# Edits to a modelled antibody against a type A sorting domain

## The target and its site

The target is a type A sorting domain-containing protein from a Saprospiraceae bacterium, and the sequence shown may be one domain of it. Such domains typically mark proteins for export through the type IX secretion system. The binder is an antibody Fv, with one heavy and one light variable domain. Structures and outcomes alike are computed, not measured: each effect comes from comparing how a structure prediction model scores the interfaces.

Target sequence: MEFFPNPTEGQVTIRKSNVDLIIQDIKVVNTLNGLSHFETSGFTAKENEIKLYLDDIPAGAYYIQLQTNKGQMTKKIVKMQ

Starting binder sequence: VH: EVQLQQSGAELVKPGASVKLSCTASGFLLSRRTIHWVKQRPEKGLEWIGRINSLYGITKYDPKFQDKATITADTSSNTAYLQLSSLTSEDTAVYYCAGQRLSVLVYWGQGTTLTVSS VL: DIQMTQSPASLSASVGETVTITCRASGNIDNDLAWYQQKQGKSPQLLVYNANVLADGVPSRFSGSGSGTQYSLKINSLQPEDFGSYYCQHAYGGRLTFGGGTKLEIK

Predicted structure:
């Protein structure tokens, strides 16, 4: 599971490691204050990629928690602006 | 378990304003983007806009920018749609809906608004 | 801005028939396309997301397909409970756009 770019200016691509991994929800947790919400995403023509649109959050460091059919996966990202 | 309960039907006069409500249970309103959708029989489903109530950020379809105002009160777990300067074109059913990924999964039951002189 | 053009606007069919509803986007939407069913007097319900993934509890007689700008919903062996309205939907940059809808009526 890869997240790029990191740091990001608002759009992050999530590349899945295999096609059997199904992302069911995406939680964004602010590392400084613990506030969290479930984020929207878009899909891409590449079946292993999903786009995150982080327009609705301030700059900072976040945990992106993926809820999947194979359990929860977490990645730290930095949003620049 | 997860529900969006909308306010009751409204009958209002042209030129007035109305505020429709959508109360969430089974999840915190601040955790999911809430959308508002208008439905007239001849027009189908029309997206009005959305709110991220954690940060208070809204987005609207341009045709509703001057018609609709979406707000939320996280303490009452309720989202609102205010419609101004009502005309007969605003007569419709209005839905609130909760988003997961790119789709609307949790739907309210709808509120019928009738604008009549 | 992406516009969704859905066809046909209405369709009459008999129980047991196979029907196809189409949705065309004004630009490439990368399979970010959902289908909703709305029965008379009810709220819409999700049928398909990501162009071809069935939502939980949706019968396998429904299938979604397509790529790029052209997408279809197919209903095999139409059942009495399948009559109603169908809408496609796309999401981009936090905006949603619905197709114009297809009313599926019993012949």
């Amino acid at each position: 599971m890869e997240f790029f770019p990191n740091p990001t200016e608002g759009q992050v691509t999530i590349r899945k490691s295999n096609v059997d991994l199904i992302i069911q929800d995406i939680k964004v947790v602010n590392t400084l204050n613990g506030l969290s919400h479930f984020e929207t995403s878009g899909f891409t023509a590449k079946e292993n990629e999903i786009k995150l649109y982080l327009d609705d959050i301030p700059a900072g460091a976040y945990y992106i928690q993926l809820q999947t059919n194979k359990g929860q996966m977490t990645k730290k990202i930095v949003k620049m602006q | 378990e997860v529900q969006l309960q909308q306010s009751g039907a409204e009958l209002v006069k042209p030129g007035a304003s109305v505020k429709l409500s959508c109360t969430a249970s089974g999840f915190l309103l601040s955790r999911r983007t809430i959308h508002w959708v208008k439905q007239r029989p001849e027009k189908g489903l029309e997206w009005i806009g959305r709110i991220n109530s954690l940060y208070g950020i809204t987005k609207y379809d341009p045709k509703f920018q001057d018609k609709a105002t979406i707000t939320a009160d996280t303490s009452s777990n309720t989202a609102y749609l205010q419609l101004s300067s009502l005309t007969s074109e605003d007569t419709a059913v209005y839905y609130c809906a909760g988003q997961r990924l790119s789709v609307l999964v949790y739907w309210g039951q709808g509120t019928t608004l009738t604008v009549s002189s | 801005d992406i516009q969704m053009t859905q066809s046909p606007a209405s369709l009459s069919a008999s129980v047991g028939e196979t029907v196809t509803i189409t949705c065309r986007a004004s630009g490439n939407i990368d399979n970010d396309l959902a289908w909703y069913q709305q029965k008379q007097g009810k709220s819409p319900q999700l049928l398909v997301y990501n162009a071809n993934v069935l939502a939980d509890g949706v019968p396998s007689r429904f299938s979604g397909s397509g790529s790029g700008t052209q997408y279809s919903l197919k209903i095999n062996s139409l059942q009495p409970e399948d009559f109603g309205s169908y809408y496609c939907q796309h999401a981009y940059g936090g905006r949603l756009t619905f197709g114009g809808g297809t009313k599926l009526e019993i012949k």

Residues are numbered sequentially along each chain, not by an antibody scheme.

The site combines strand residues, among them target Leu35 to Phe38 and Glu49 to Tyr53, with the loops Glu39 to Glu47 and Asp55 to Pro58. It is chemically mixed. Acidic side chains (Glu39, Glu47, Asp55, Asp56) lie near aromatic and apolar ones (Phe38, Phe43, Tyr53, Ile57, Pro58), with Lys46 and Lys51 close by. In the starting model the heavy chain makes the main contacts. Each mutant below is compared with the parent sequence, meaning the best design so far.

## Heavy Arg31Asn and Leu54Phe, light Asp30Tyr and Gly93Trp

If these four edits are introduced into the binder, binding to the target is predicted to weaken greatly. In the parent, heavy Arg31 bonds through its side chain to the Ser36 backbone and lies against Phe38; Asn31 only grazes His37 and Phe38. Heavy Phe54 keeps Ser36 but loses Leu35 and His37. Light Tyr30 and Trp93 gain contacts, the latter with Gln11, Tyr53 and Asp55, yet the whole pose shifts. The added aromatic bulk may disturb the fit, though the edits cannot be separated.

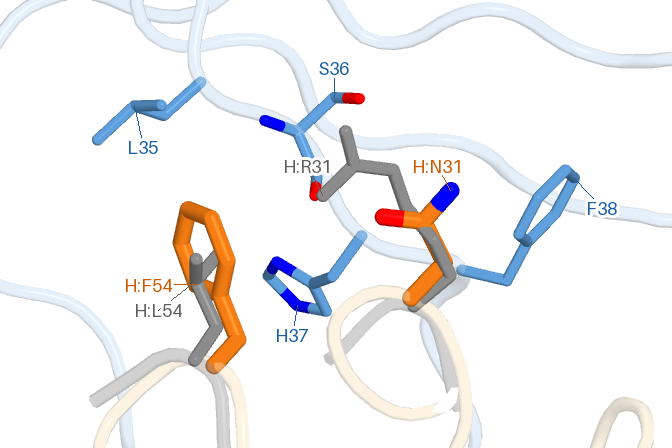
Heavy Leu54Phe and Arg31Asn near target Leu35, Ser36, His37 and Phe38, with old side chains in gray, new ones in orange and target residues in blue. Here and below, any dashes link polar atoms that lie close in one sampled model; the description keeps to bonds found in a majority of the models.

## Light Asp32Thr and Tyr92His

If these edits are introduced, the predicted verdict for binding is no real change. Light Asp32 touches Phe43 only lightly in the parent, while Thr32 rests against it more firmly. Light Tyr92 has no steady contact, and His92 only brushes Tyr53. Elsewhere, heavy Lys59 gains a salt bridge with Asp55 and heavy Gln99 a hydrogen bond to Thr40. These gains do not register in the outcome, and the contacts do not say why. The parent sequence is retained.

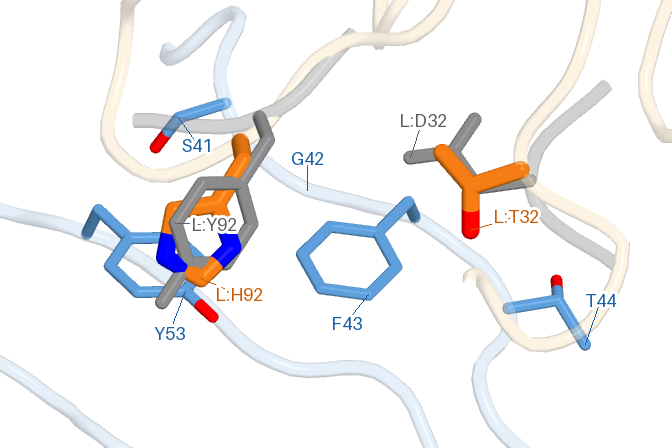
Light Asp32Thr and Tyr92His, with target Ser41, Gly42, Phe43, Thr44 and Tyr53.

## Light Asn50Asp and Gly93Ala

Predicted binding strength for the mutant with these two edits seems level with that of the parent sequence. Light residue 50 has no steady target contact as Asn or as Asp. Light Ala93 gains only a faint touch on Asp55, and heavy Arg32 loses its packing against Phe38. Both edits are small and sit where the parent makes little use of the light chain, which probably explains the muted effect. Neither is carried forward.

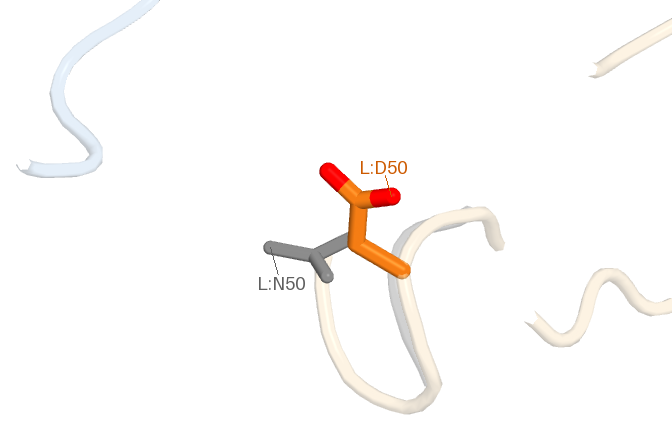
Light Asn50Asp, with the old binder laid onto the new pose; no target residue is close enough to be drawn.

## Heavy Tyr55Phe and light Asn31His

If these edits are introduced into the binder, binding to the target is predicted to weaken greatly. Heavy residue 55 rests on Ile57 and Pro58 both before and after, and light residue 31 has no steady contact in either form. Heavy Ile57 gains Pro58, while heavy Leu54 loses Ser36. The listed contacts hardly account for so large a drop. Phe differs from Tyr only in lacking the hydroxyl, so that polar group may matter here, but the light-chain edit is not excluded.

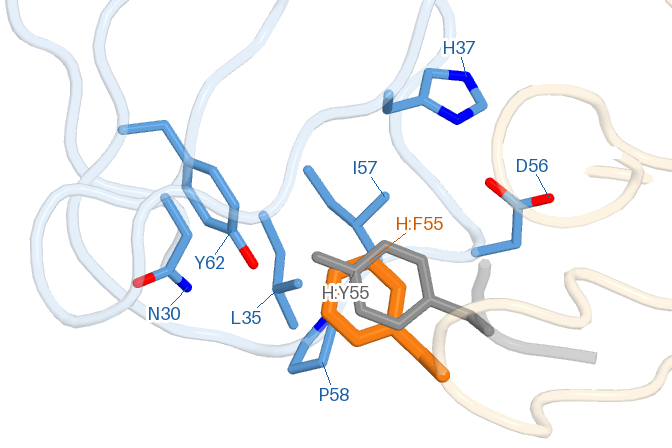
Heavy Tyr55Phe, with target Asn30, Leu35, His37, Asp56, Ile57, Pro58 and Tyr62.

## Heavy Ser30Phe, Arg50Gln, Leu54Val and Leu101Arg

If these edits are introduced, the predicted verdict for binding is severe impairment. The parent has heavy Arg50 in a salt bridge with Asp56, Leu54 against Leu35, Ser36 and His37, and Leu101 against Gln24, Asp25 and Ile26; Ser30 makes only light contact. The model finds no reliable placement for the mutant, so its new contacts cannot be read. Four changes of size or charge at once may be more than the interface absorbs, and no single edit can be blamed.

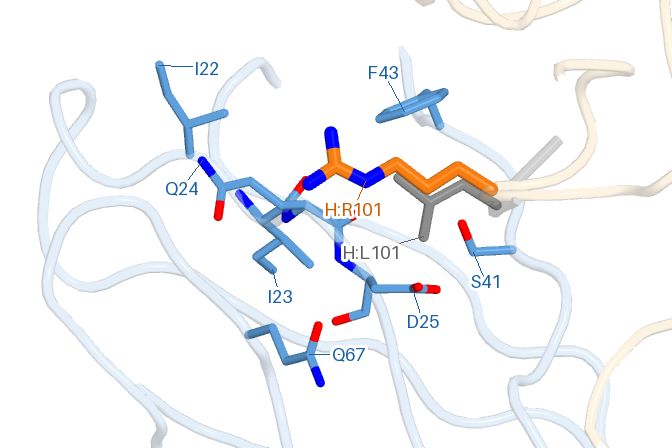
Heavy Leu101Arg, with the variant laid onto the earlier design's pose, near target Ile22, Ile23, Gln24, Asp25, Ser41, Phe43 and Gln67.

## Heavy Arg31Thr and Leu101Pro, light Asn50Leu and Tyr92Arg

Predicted binding strength for the mutant with these four edits seems lower than for the parent sequence. Heavy Thr31 loses the hydrogen bonds to Ser36 and Phe38 and merely grazes His37 and Phe38. Heavy Pro101 gives up the packing of Leu101 for slight touches on Asp25, Glu39 and Thr40. Light Leu50 does gain Phe43 and Thr44, while light Arg92 finds no partner. Proline's rigidity may suit this heavy-chain loop poorly, but the edits are tested only together.

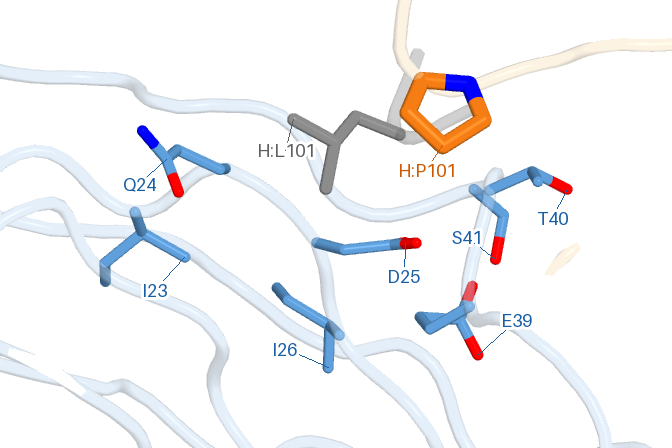
Heavy Leu101Pro, with target Ile23, Gln24, Asp25, Ile26, Glu39, Thr40 and Ser41.

## Heavy Arg31Thr, Leu54Gln, Tyr55Met and Ile57Tyr

If these edits are introduced into the binder, binding to the target is predicted to weaken greatly. They replace the residues that meet Ser36 and Phe38 (Arg31), Leu35 to His37 (Leu54), Ile57 and Pro58 (Tyr55), and Asp56 (Ile57). The model cannot place this mutant with confidence either, so there are no new contacts to compare. Losing the aromatic, polar Tyr55 is one plausible cost among several.

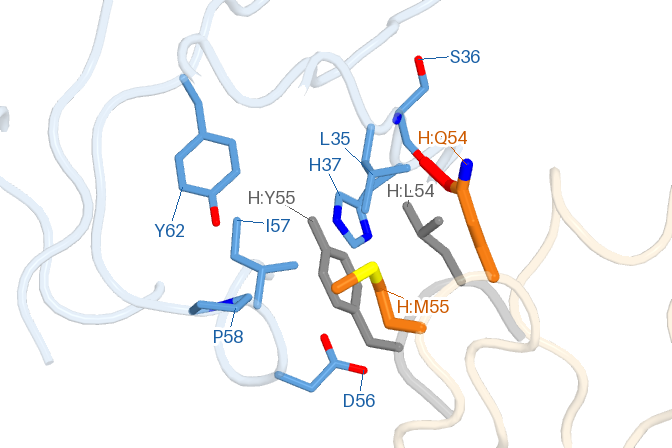
Heavy Tyr55Met and Leu54Gln, with target Leu35, Ser36, His37, Asp56, Ile57, Pro58 and Tyr62.

## Heavy Arg50Val and Ser102Pro

If these edits are introduced, the predicted verdict for binding is severe impairment. Heavy Val50 cannot keep the salt bridge of Arg50 and only skims Asp56. Heavy Pro102 moves from a light touch on Phe43 to packing on Tyr53. Heavy Lys59 gains bonds to Asp55 and Asp56, and light Asp32 pairs with Lys51, but heavy Arg32 loses Phe38 and Ile57 loses Asp56. A rigid proline may again strain the loop, though this pair does not isolate it.

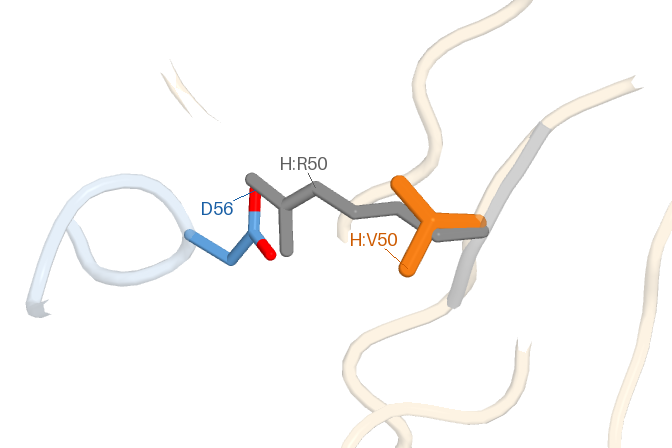
Heavy Arg50Val, with the old binder laid onto the new pose, near target Asp56.

## Heavy Thr33Val, Asn52Ser and Tyr55Val, light Asp30Gly

Predicted binding strength for the mutant with these four edits seems far lower than for the parent sequence. In the parent, heavy Asn52 lies against Asp56 and Tyr55 against Ile57 and Pro58, while heavy Thr33 and light Asp30 only skim Thr40 and Ala45. The mutant has no dependable modelled pose. Every edit shortens a side chain or removes polarity, which may leave the surface poorly filled; the shares cannot be divided.

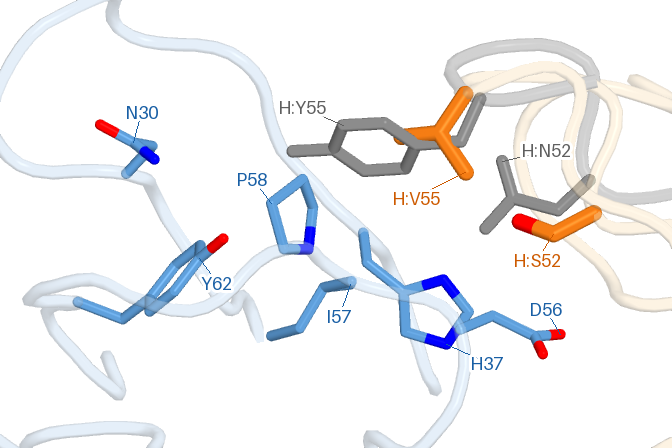
Heavy Tyr55Val and Asn52Ser, with target Asn30, His37, Asp56, Ile57, Pro58 and Tyr62.

## Heavy Arg31Glu, Ile57Thr and Gln99Asn, light Gly94Lys

If these edits are introduced into the binder, binding to the target is predicted to improve. Heavy Glu31 gives up the hydrogen bonds of Arg31 and barely meets His37 and Phe38, and Asn99 loses Thr40. Against that, heavy Thr57 still packs on Asp56 and now bonds to its backbone, light Lys94 comes near Asp55, and heavy Arg100 forms a salt bridge with Glu47. Added polar and positive groups beside acidic residues probably help, though no single edit earns the credit. All four are carried forward, and this mutant becomes the parent sequence.

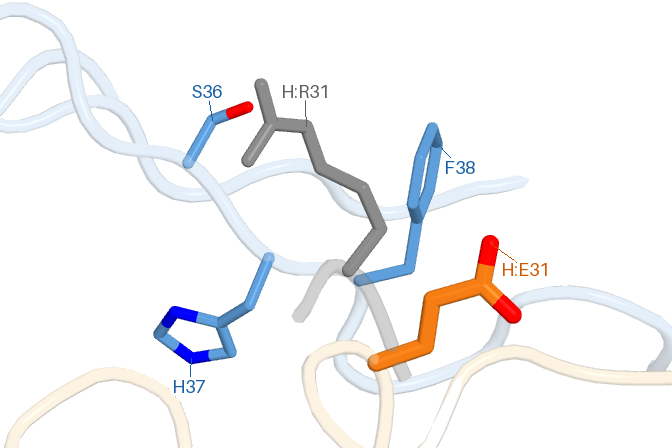
Heavy Arg31Glu, with target Ser36, His37 and Phe38.

## Heavy Ser30Val, Leu54Gly and Leu101Tyr, light Asp30Glu

If these edits are introduced, the predicted verdict for binding is no real change. Heavy Gly54 nearly abandons the contacts of Leu54. Heavy Tyr101 trades Glu39, Thr40 and Ile50 for Tyr53, Asp55 and Asp56, in a shifted pose. Light Glu30 keeps the salt bridge of Asp30 with Lys51, as its equal charge allows. Val30 stays marginal. The salt bridges of heavy Arg100 with Glu47 and light Asp56 with Lys46 disappear, so gains and losses may roughly cancel. The parent sequence stands.

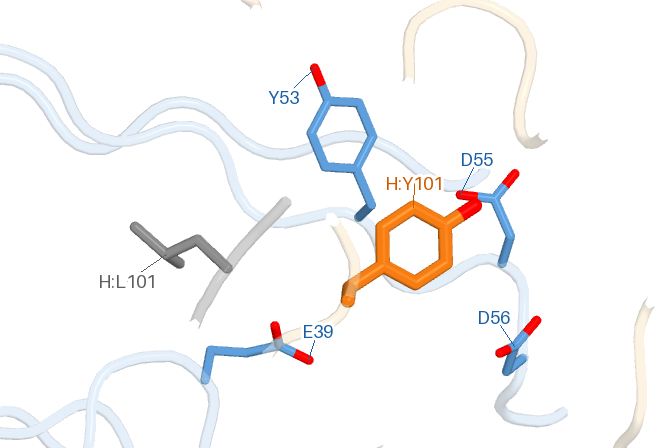
Heavy Leu101Tyr, with the old binder laid onto the new pose, near target Glu39, Tyr53, Asp55 and Asp56.

## Heavy Ser102Met and light Asn50Gly

Predicted binding strength for the mutant with these two edits seems lower than for the parent sequence. Heavy Ser102 packs on Tyr53; Met102 only skims Thr40 to Phe43. Light Asn50 packs on Glu47, whereas Gly50, with no side chain to offer, just touches Phe43. The pose shifts, and heavy Arg100 loses both Phe43 and Glu47. The bulk of Met may unsettle the loop, but the glycine could contribute equally.

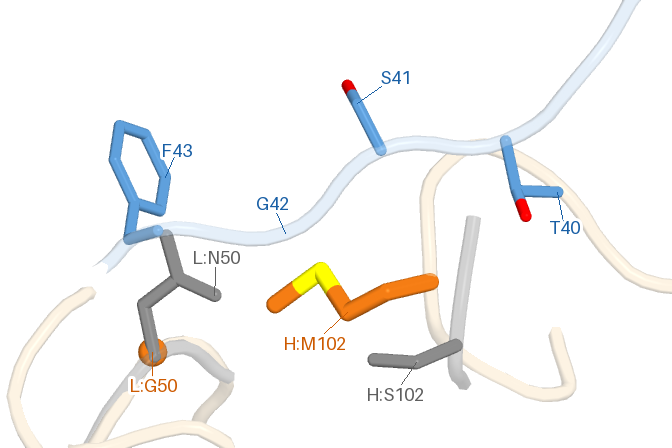
Heavy Ser102Met and light Asn50Gly, with the old binder laid onto the new pose, near target Thr40, Ser41, Gly42 and Phe43.

## Heavy Arg50Leu and Leu54Arg

If these edits are introduced into the binder, binding to the target is predicted to improve. Heavy Leu50 gives up the salt bridge with Asp56. Heavy Arg54 keeps Leu35 and adds a side-chain hydrogen bond to the Ser36 backbone, which Leu cannot make. Heavy Thr33 and Asn52 now bond to Asp56, and Arg32 to the Thr40 backbone, while Tyr55 loses its bond to Asn30. The new polar contacts plausibly outweigh the lost charge pair, but the two edits are not separated. Both are kept in the new parent sequence.

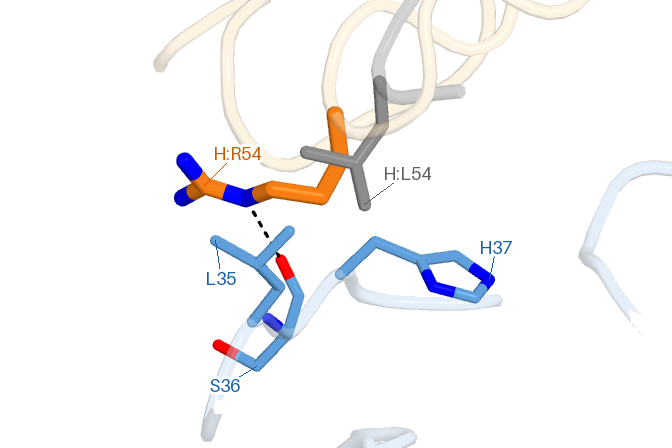
Heavy Leu54Arg, with target Leu35, Ser36 and His37.

## Heavy Asn52Thr and Arg100Lys

If these edits are introduced, the predicted verdict for binding is impairment. Heavy Thr52 loses the hydrogen bond and packing of Asn52 on Asp56. Heavy Lys100 keeps the positive charge of Arg100 but leaves Phe43 and Glu47 for Asp25 as the pose shifts. Heavy Glu31 gains Lys27 and Ser36, yet Thr33 and Thr57 lose their bonds to Asp56. The weaker hold on Asp56 is a likely cost, shared in unknown measure between the edits.

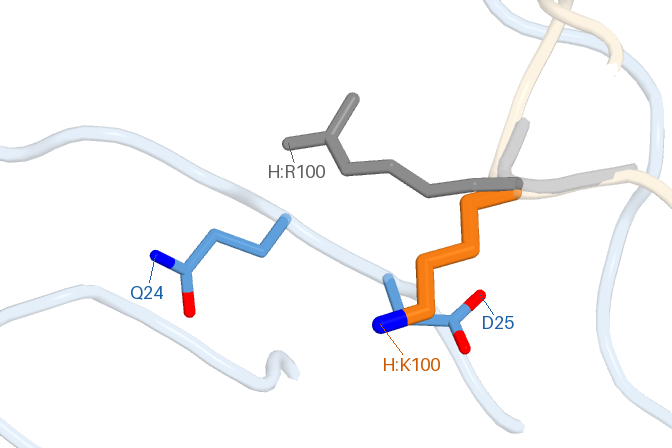
Heavy Arg100Lys, with the old binder laid onto the new pose, near target Gln24 and Asp25.

## Heavy Thr57Asn, Lys59Asn and Arg100Tyr, light Lys94Tyr

Predicted binding strength for the mutant with these four edits seems far lower than for the parent sequence. In the parent, heavy Thr57 and Lys59 hold Asp56 and Asp55, heavy Arg100 pairs with Glu47, and light Lys94 pairs with Glu39 and Asp56. The mutant has no trustworthy modelled pose. Removing three positive charges from an acidic surface probably matters, although the edits are not tested singly.

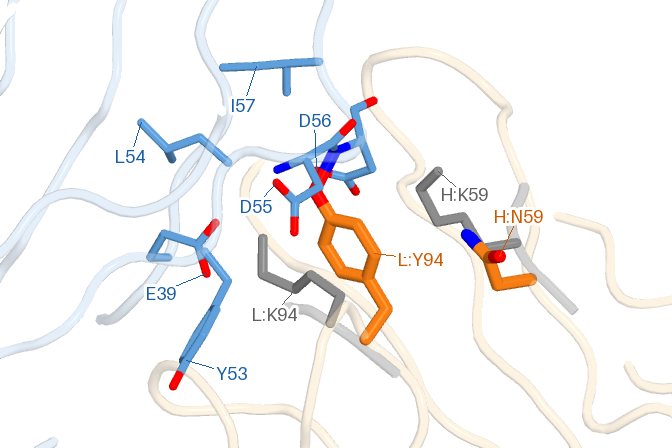
Light Lys94Tyr and heavy Lys59Asn, with target Glu39, Tyr53, Leu54, Asp55, Asp56 and Ile57.

## The final design

The best design overall is the one that adds heavy Arg50Leu and Leu54Arg to heavy Arg31Glu, Ile57Thr, Gln99Asn and light Gly94Lys. It is predicted to bind better than the starting binder, and its modelled interface is confident.

Final binder sequence: VH: EVQLQQSGAELVKPGASVKLSCTASGFLLSERTIHWVKQRPEKGLEWIGLINSRYGTTKYDPKFQDKATITADTSSNTAYLQLSSLTSEDTAVYYCAGNRLSVLVYWGQGTTLTVSS VL: DIQMTQSPASLSASVGETVTITCRASGNIDNDLAWYQQKQGKSPQLLVYNANVLADGVPSRFSGSGSGTQYSLKINSLQPEDFGSYYCQHAYGKRLTFGGGTKLEIK

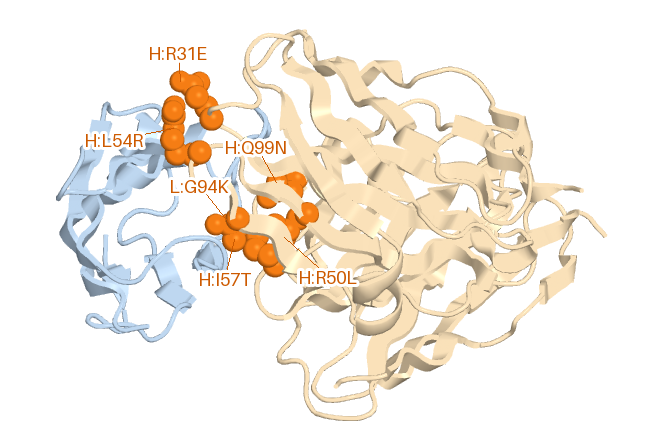
The whole final complex, with the target in pale blue, the binder in pale orange and the side chains that differ from the start as orange spheres.

## What this target wants from a binder

The predictions favor positive and polar side chains around the target's acidic residues. In the final model, light Lys94 pairs with Glu39 and Asp56, heavy Arg100 with Glu47, and heavy Lys59, Thr57, Asn52 and Thr33 bond at Asp55 or Asp56. A charge at heavy 50 is not essential, since Leu serves there in the final design.

Heavy Tyr55, on Ile57 and Pro58, looks worth keeping: Phe, Met and Val all appear in much weaker mutants, always with other edits. Heavy 54 favors Arg; Phe, Val and Gln occur in much weaker mutants, and Gly in one that holds level. Heavy 31 is less clear, as Asn and Thr accompany losses and Glu a gain.

In the third heavy-chain loop, the predictions favor Leu101 and Ser102 and advise against proline at either. On the light chain, an acidic residue at 30 suits Lys51, and Asp56 suits Lys46. Because nearly every mutant combines edits, these remain leanings to test singly, not rules.